Nanobody variants against RecX

Target, the regulatory protein RecX from Weeksellaceae: MNFSKDNQKKIYTIDEIKDKMAKYCLYQDRCHWEVEKKLRDFDLIPEAKDEILFKLIHYGFLNEERFVHSFVRGKVNQKMWGRNRLRQELKMRQIDQKLIEKAFKEEIDLDKYWNNLLHLTQKKFNLLASERESFKKINKVKAYLAYKGYEFDLMNDAIETVKTKE

Starting nanobody: QVQLVETGGGLVQPGGSLRLSCTASGFTFGDHKSNWVRQAPGKGLEWLSGISGDGNNTYYADSVKGRFTISRDNAKNTLYLQMNSLQPDDTAVYFCARSVEDPSGERTVYWGQGTQVTVSS

The predicted pose of the binder on its target:
Amino acid sequence: MNFSKDNQKKIYTIDEIKDKMAKYCLYQDRCHWEVEKKLRDFDLIPEAKDEILFKLIHYGFLNEERFVHSFVRGKVNQKMWGRNRLRQELKMRQIDQKLIEKAFKEEIDLDKYWNNLLHLTQKKFNLLASERESFKKINKVKAYLAYKGYEFDLMNDAIETVKTKE
Amino acid sequence: QVQLVETGGGLVQPGGSLRLSCTASGFTFGDHKSNWVRQAPGKGLEWLSGISGDGNNTYYADSVKGRFTISRDNAKNTLYLQMNSLQPDDTAVYFCARSVEDPSGERTVYWGQGTQVTVSS
């Protein structure tokens, strides 16, 4: 919402803001950081912001554990992210480290995680088939896997596995 | 052009069961979360349950965990809530809430009309 250049902007009541925030949380699971950021769209005193946040939590619209588990599962399954990237993204959202590691333990199937890494490694090697210099190819694969968030020791193991199959 | 139609509400005795349905027309559910929400007399909205777009992940509020089961049938564009062991404090209007993204890219949530559930001896 742009408050600075639109003198015709609607001023929302507290109840209207509560409804908008409930819809924000219903659309997609949210963490506290995301909700606080969205609340900055409204000109709220701290007490009103705290009341809205409390109601969202109390009535189940906002649940940080539910968010973290959904985020980890979705990013591993749909984007094939590694744990380093998951951890960085969740820490940026101010998620407690113990909750991050609990979600990793509960949501990440290690066999699937390894197979995702092998898949990405093989796919990237195939895309670089025209690169004749082996060290350039390997460096590009490592950079890609690091960007996806995979641990260096696992990425080295995956690269060796793919190389022995060629 | 988007419509949500809820059915299955009614009067039941304590301990009874009901199955609510919410059928969408004019859009597909896609990969977005769908939810059940209720409003008891004189109270605010309370989130009850959510389900992922593919149906593989379900979530429940503590107040209904173990008694209610959310499911979806994407081929029929329908969301379900099976409610068991109903108690008088489950008396409320029950709404389905469905996430959508319209052709302009706007992300929002549509509500059904609501269906009354009354648990009374």

The site spans target helices and loops. L26 and Y27 lie against the binder's CDR3, with the acidic D29 nearby facing CDR1. Target Y59, G60 and F61 meet the framework, while the basic R66 and R73 face CDR2. Numbering is sequential along each chain, and both chains have a Y59.

All structures and outcomes here are computed predictions, untested by experiment. Each variant is built on the parent, meaning the best design so far, and compared with it.

The first variant is T108->W, at a CDR3 threonine that only grazes target Y27. Per the model, affinity probably does not change, and the parent stays. The tryptophan also just brushes Y27, so its large ring appears to add little useful surface.

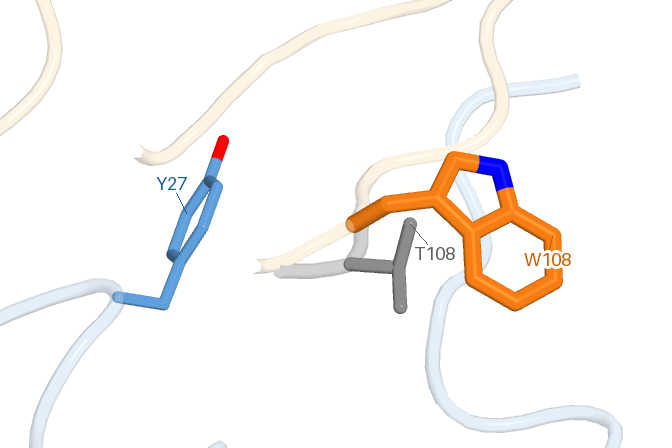
T108->W beside target Y27, with the old side chain gray, the new one orange and target residues blue. Here and below, any dashes link polar atoms that lie close in one sampled model; the discussion ignores those that don't recur across predictions.

K33->R replaces a CDR1 lysine that forms a salt bridge with target D29 and sits near the like charge of target R66. With this replacement, binding is predicted to go up. The arginine keeps both charge relationships and also packs against target Y27, although binder S99 loses its hydrogen bond to the Y27 backbone. The longer side chain with its flat guanidinium plausibly serves the acid and the ring at once. R33 is carried forward.

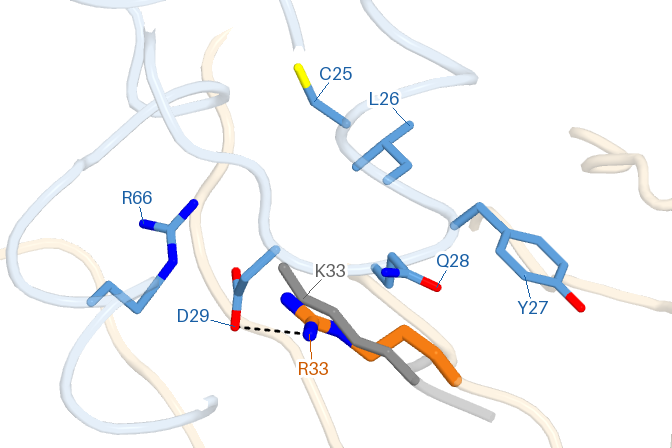
K33->R with target Y27, D29, R66 and their neighbours.

N57->E/V109->A changes a CDR2 asparagine that hydrogen-bonds to and rests against target R73, and a CDR3 valine touching target K23 and Y27. The computed result is a binder likely tighter than the parent. E57 keeps the packing and makes a salt bridge with R73. A109 touches only K23, and binder R107 loses its hydrogen bond to Y27. The new charge pair may outweigh these losses, but neither replacement is tested alone. Both enter the parent.

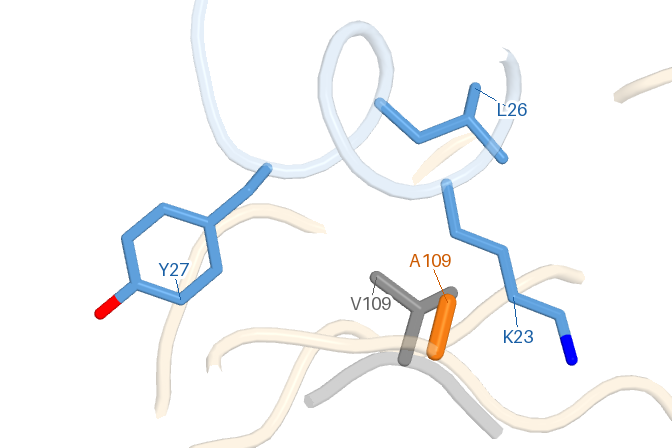
V109->A with target K23, L26 and Y27.

R33->T/A109->R replaces the arginine that engages target Y27 and D29, along with the alanine against target K23. The pair is predicted to compromise affinity severely and is dropped. The model cannot place this binder reliably, so its contacts are unknown. Losing the salt bridge and bringing a bulky positive residue toward K23 are both possible causes.

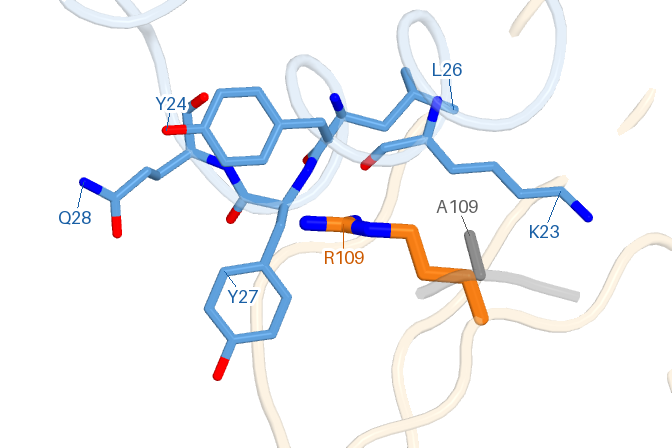
A109->R laid onto the parent's pose, near target K23, Y24, L26 and Y27.

R33->V changes only the arginine at target Y27 and D29. Per the model, it probably lowers affinity by a large margin, and R33 stays. No dependable binding arrangement emerges. A short, branched hydrocarbon cannot pair with D29 and may also lack the reach to pack here.

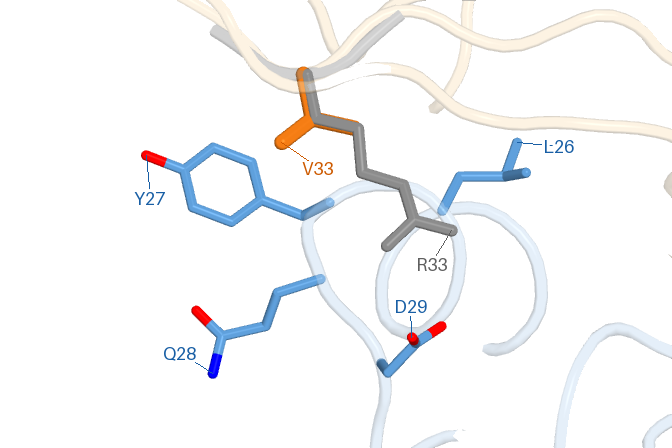
R33->V laid onto the parent's pose, with target L26, Y27, Q28 and D29.

T108->V swaps a hydroxyl for a methyl on a residue that now skims target K23 and Y27. If it is applied, binding is expected to fall sharply, so the parent stands. The valine holds no steady target contact, while binder Y59 gains packing against target S70. These small shifts do not explain so large a loss.

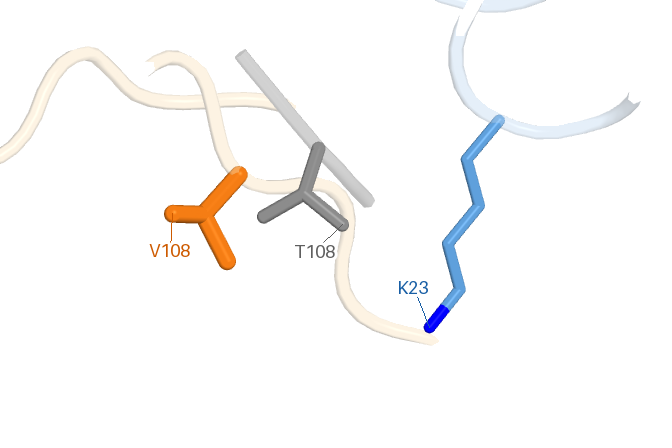
T108->V beside target K23.

R33->Y/N35->F alters two CDR1 residues: the arginine at target Y27 and D29, and an asparagine that lies against target L26 and hydrogen-bonds to its backbone. The prediction is a binder far looser than the parent, and neither replacement is kept. Its placement is too uncertain to read contacts. The rings cannot reproduce the salt bridge or the asparagine's hydrogen bond, and together they may crowd the site.

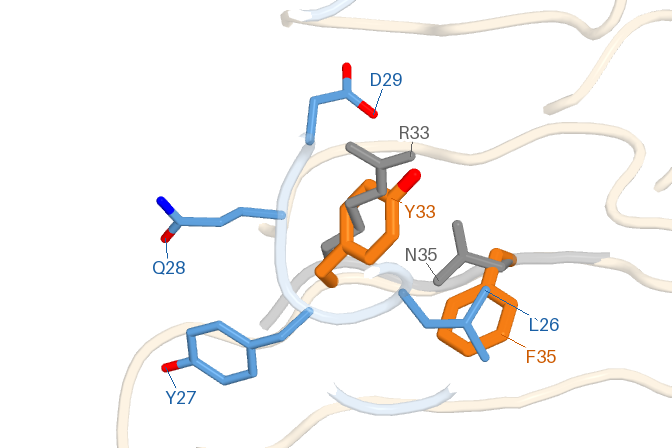
R33->Y/N35->F laid onto the parent's pose, with target L26, Y27, Q28 and D29.

E57->D/S99->G shortens the acid paired with target R73 and removes a CDR3 side chain resting on target Y27. The combination boosts predicted affinity and becomes the parent. D57 retains the salt bridge and packing, while G99 hardly reaches Y27. Elsewhere, binder Y59 gains contact with target S70, and binder A109 with target L26. Smaller residues may let the surfaces settle closer, though the credit cannot be divided between them.

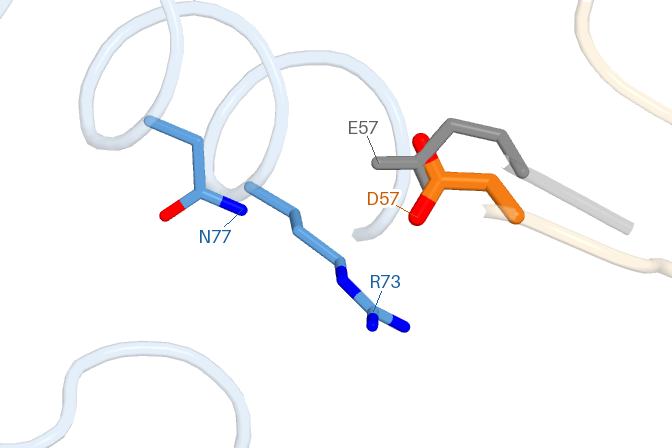
E57->D with target R73 and N77.

R107->V replaces a CDR3 arginine lying against target Y27. The model indicates that this probably lowers affinity, and R107 stays. The valine touches target K23, Y24 and Y27, and binder E101 now packs against Y27 too. However, binder R33 loses its packing with Y27, and binder A109 with L26. The local gains may come at the expense of more useful contacts nearby.

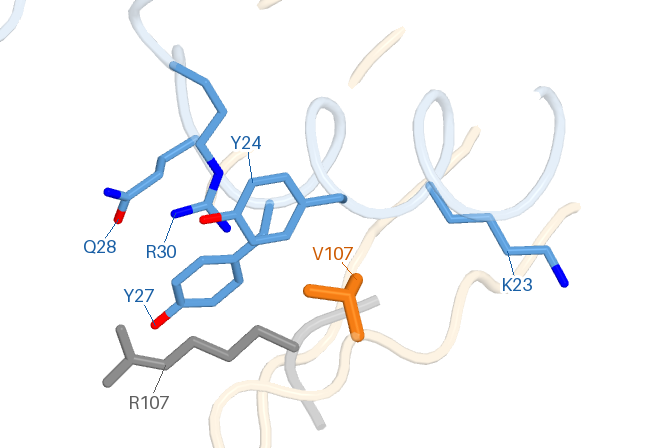
R107->V with target K23, Y24, Y27, Q28 and R30.

E101->F/A109->W puts aromatic rings in place of a CDR3 glutamate that brushes target Y27 and the alanine against target K23 and L26. With both applied, modelled binding drops steeply, and the parent is retained. No trustworthy complex results. Tryptophan may overfill the space that alanine occupies, but the phenylalanine could also be responsible.

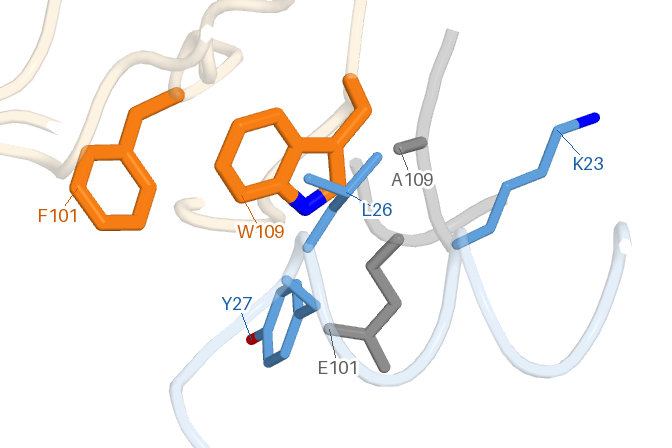
E101->F/A109->W with target K23, L26 and Y27.

R33->Y now appears alone, replacing the arginine that contacts target Y27 and D29. The binder is computed to be looser than the parent, which is kept. The tyrosine packs against target L26 instead. That contact, even with the like charge near R66 removed, apparently does not repay the lost salt bridge and Y27 packing.

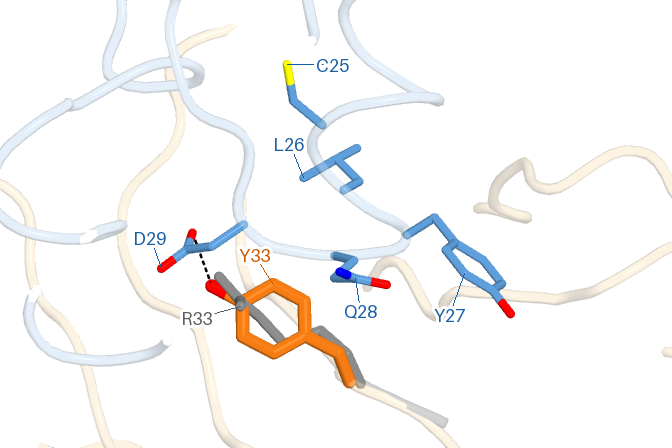
R33->Y with target C25, L26, Y27, Q28 and D29.

T108->H replaces the threonine at the fringe of target K23 and Y27. It is predicted to compromise affinity heavily and is not adopted. Histidine makes the same glancing contacts, and binder V37 gains packing against target L26. Nothing in these contacts accounts for the drop.

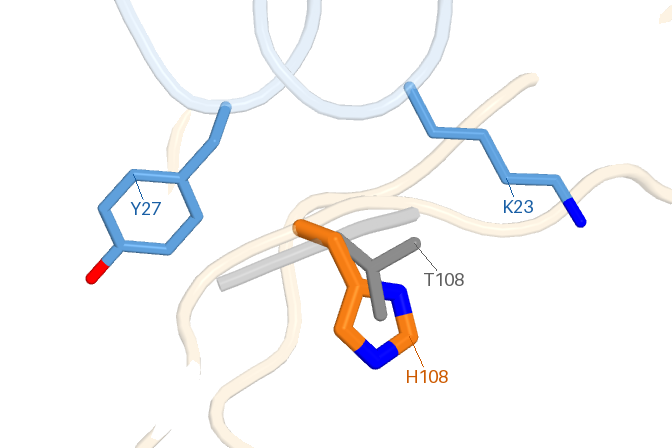
T108->H with target K23 and Y27.

R33->L/D57->Y replaces the arginine at target Y27 and D29 and the aspartate paired with target R73. Per the model, affinity probably falls, and the parent stays. L33 packs against target Y27 and Q28, and Y57 against R73, but both salt bridges are gone. Binder Y59 trades its hydrogen bond and packing with target S70 for a hydrogen bond to R73. Neutral contacts seem a poor substitute for the charge pairs, although the separate costs are unresolved.

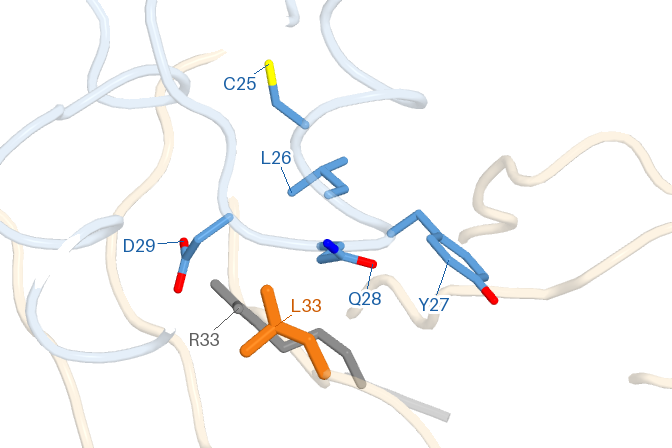
R33->L with target C25, L26, Y27, Q28 and D29.

T108->R puts a long, positive side chain where threonine lightly touches target K23 and Y27. If it is applied, binding is expected to weaken greatly, so T108 stays. The arginine only grazes Y27. Binder R33 loses its Y27 packing, and binder Y59 loses its hold on target S70. The binder may be seated differently, but these losses offer no common explanation for the results at position 108.

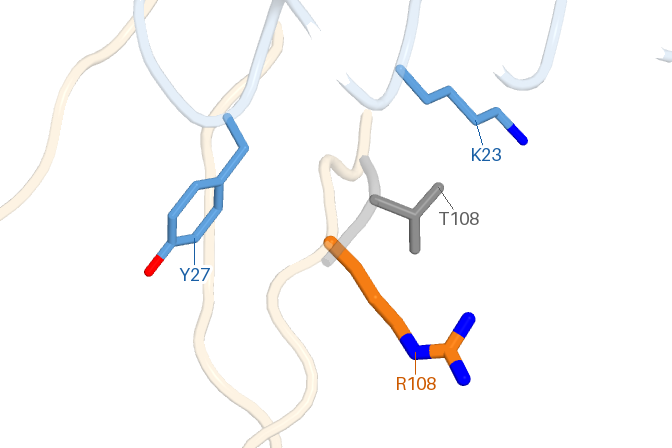
T108->R with target K23 and Y27.

H32->Y replaces a CDR1 histidine that rests against target Y27. The prediction is a looser binder, and the parent is retained. The tyrosine finds no lasting target contact, which suggests that the larger ring does not fit where the imidazole sits.

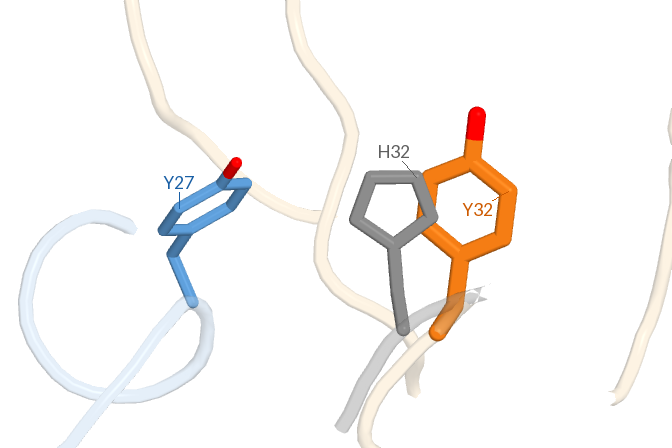
H32->Y beside target Y27.

The best design overall carries K33->R/N57->D/S99->G/V109->A. It is predicted to bind far better than the start, and its interface is modelled with confidence.

Final nanobody: QVQLVETGGGLVQPGGSLRLSCTASGFTFGDHRSNWVRQAPGKGLEWLSGISGDGNDTYYADSVKGRFTISRDNAKNTLYLQMNSLQPDDTAVYFCARGVEDPSGERTAYWGQGTQVTVSS

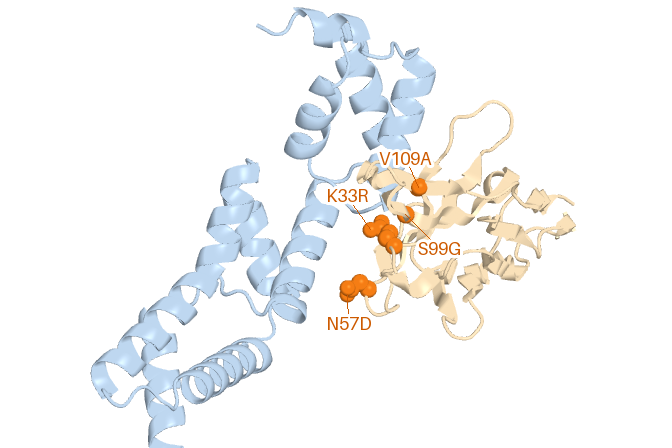
The final complex, with the target pale blue, the binder pale orange and side chains that differ from the start as orange spheres.

The predictions favor a binder that pairs with the charges of target D29 and R73 and fits closely around K23, L26 and Y27. Binder position 33 does best with arginine, which reaches both D29 and Y27; lysine, valine and tyrosine each fare worse. Position 57 appears to suit an acid facing R73, and positions 99 and 109 small side chains, though all three are only changed in pairs.

Around these, the favored design keeps H32 and R107 against target Y27, N35 hydrogen-bonded to the L26 backbone, and binder Y59 against target R66 and S70. The framework supplies a largely hydrophobic surface that these variants leave untested. Binder V37 and L45 cover target F61, and W111 covers K23 and L26. Binder W47 lies over target G60, F61 and R66 and makes a backbone hydrogen bond with target Y59.

The predictions argue against neutral residues at 33, valine at 107, tyrosine at 32 and combinations that put bulk at 109 or 35. Threonine is the safest choice at 108 despite its scant contact: tryptophan is tolerated in the starting design, but valine, histidine and arginine each cost much predicted affinity in later parents.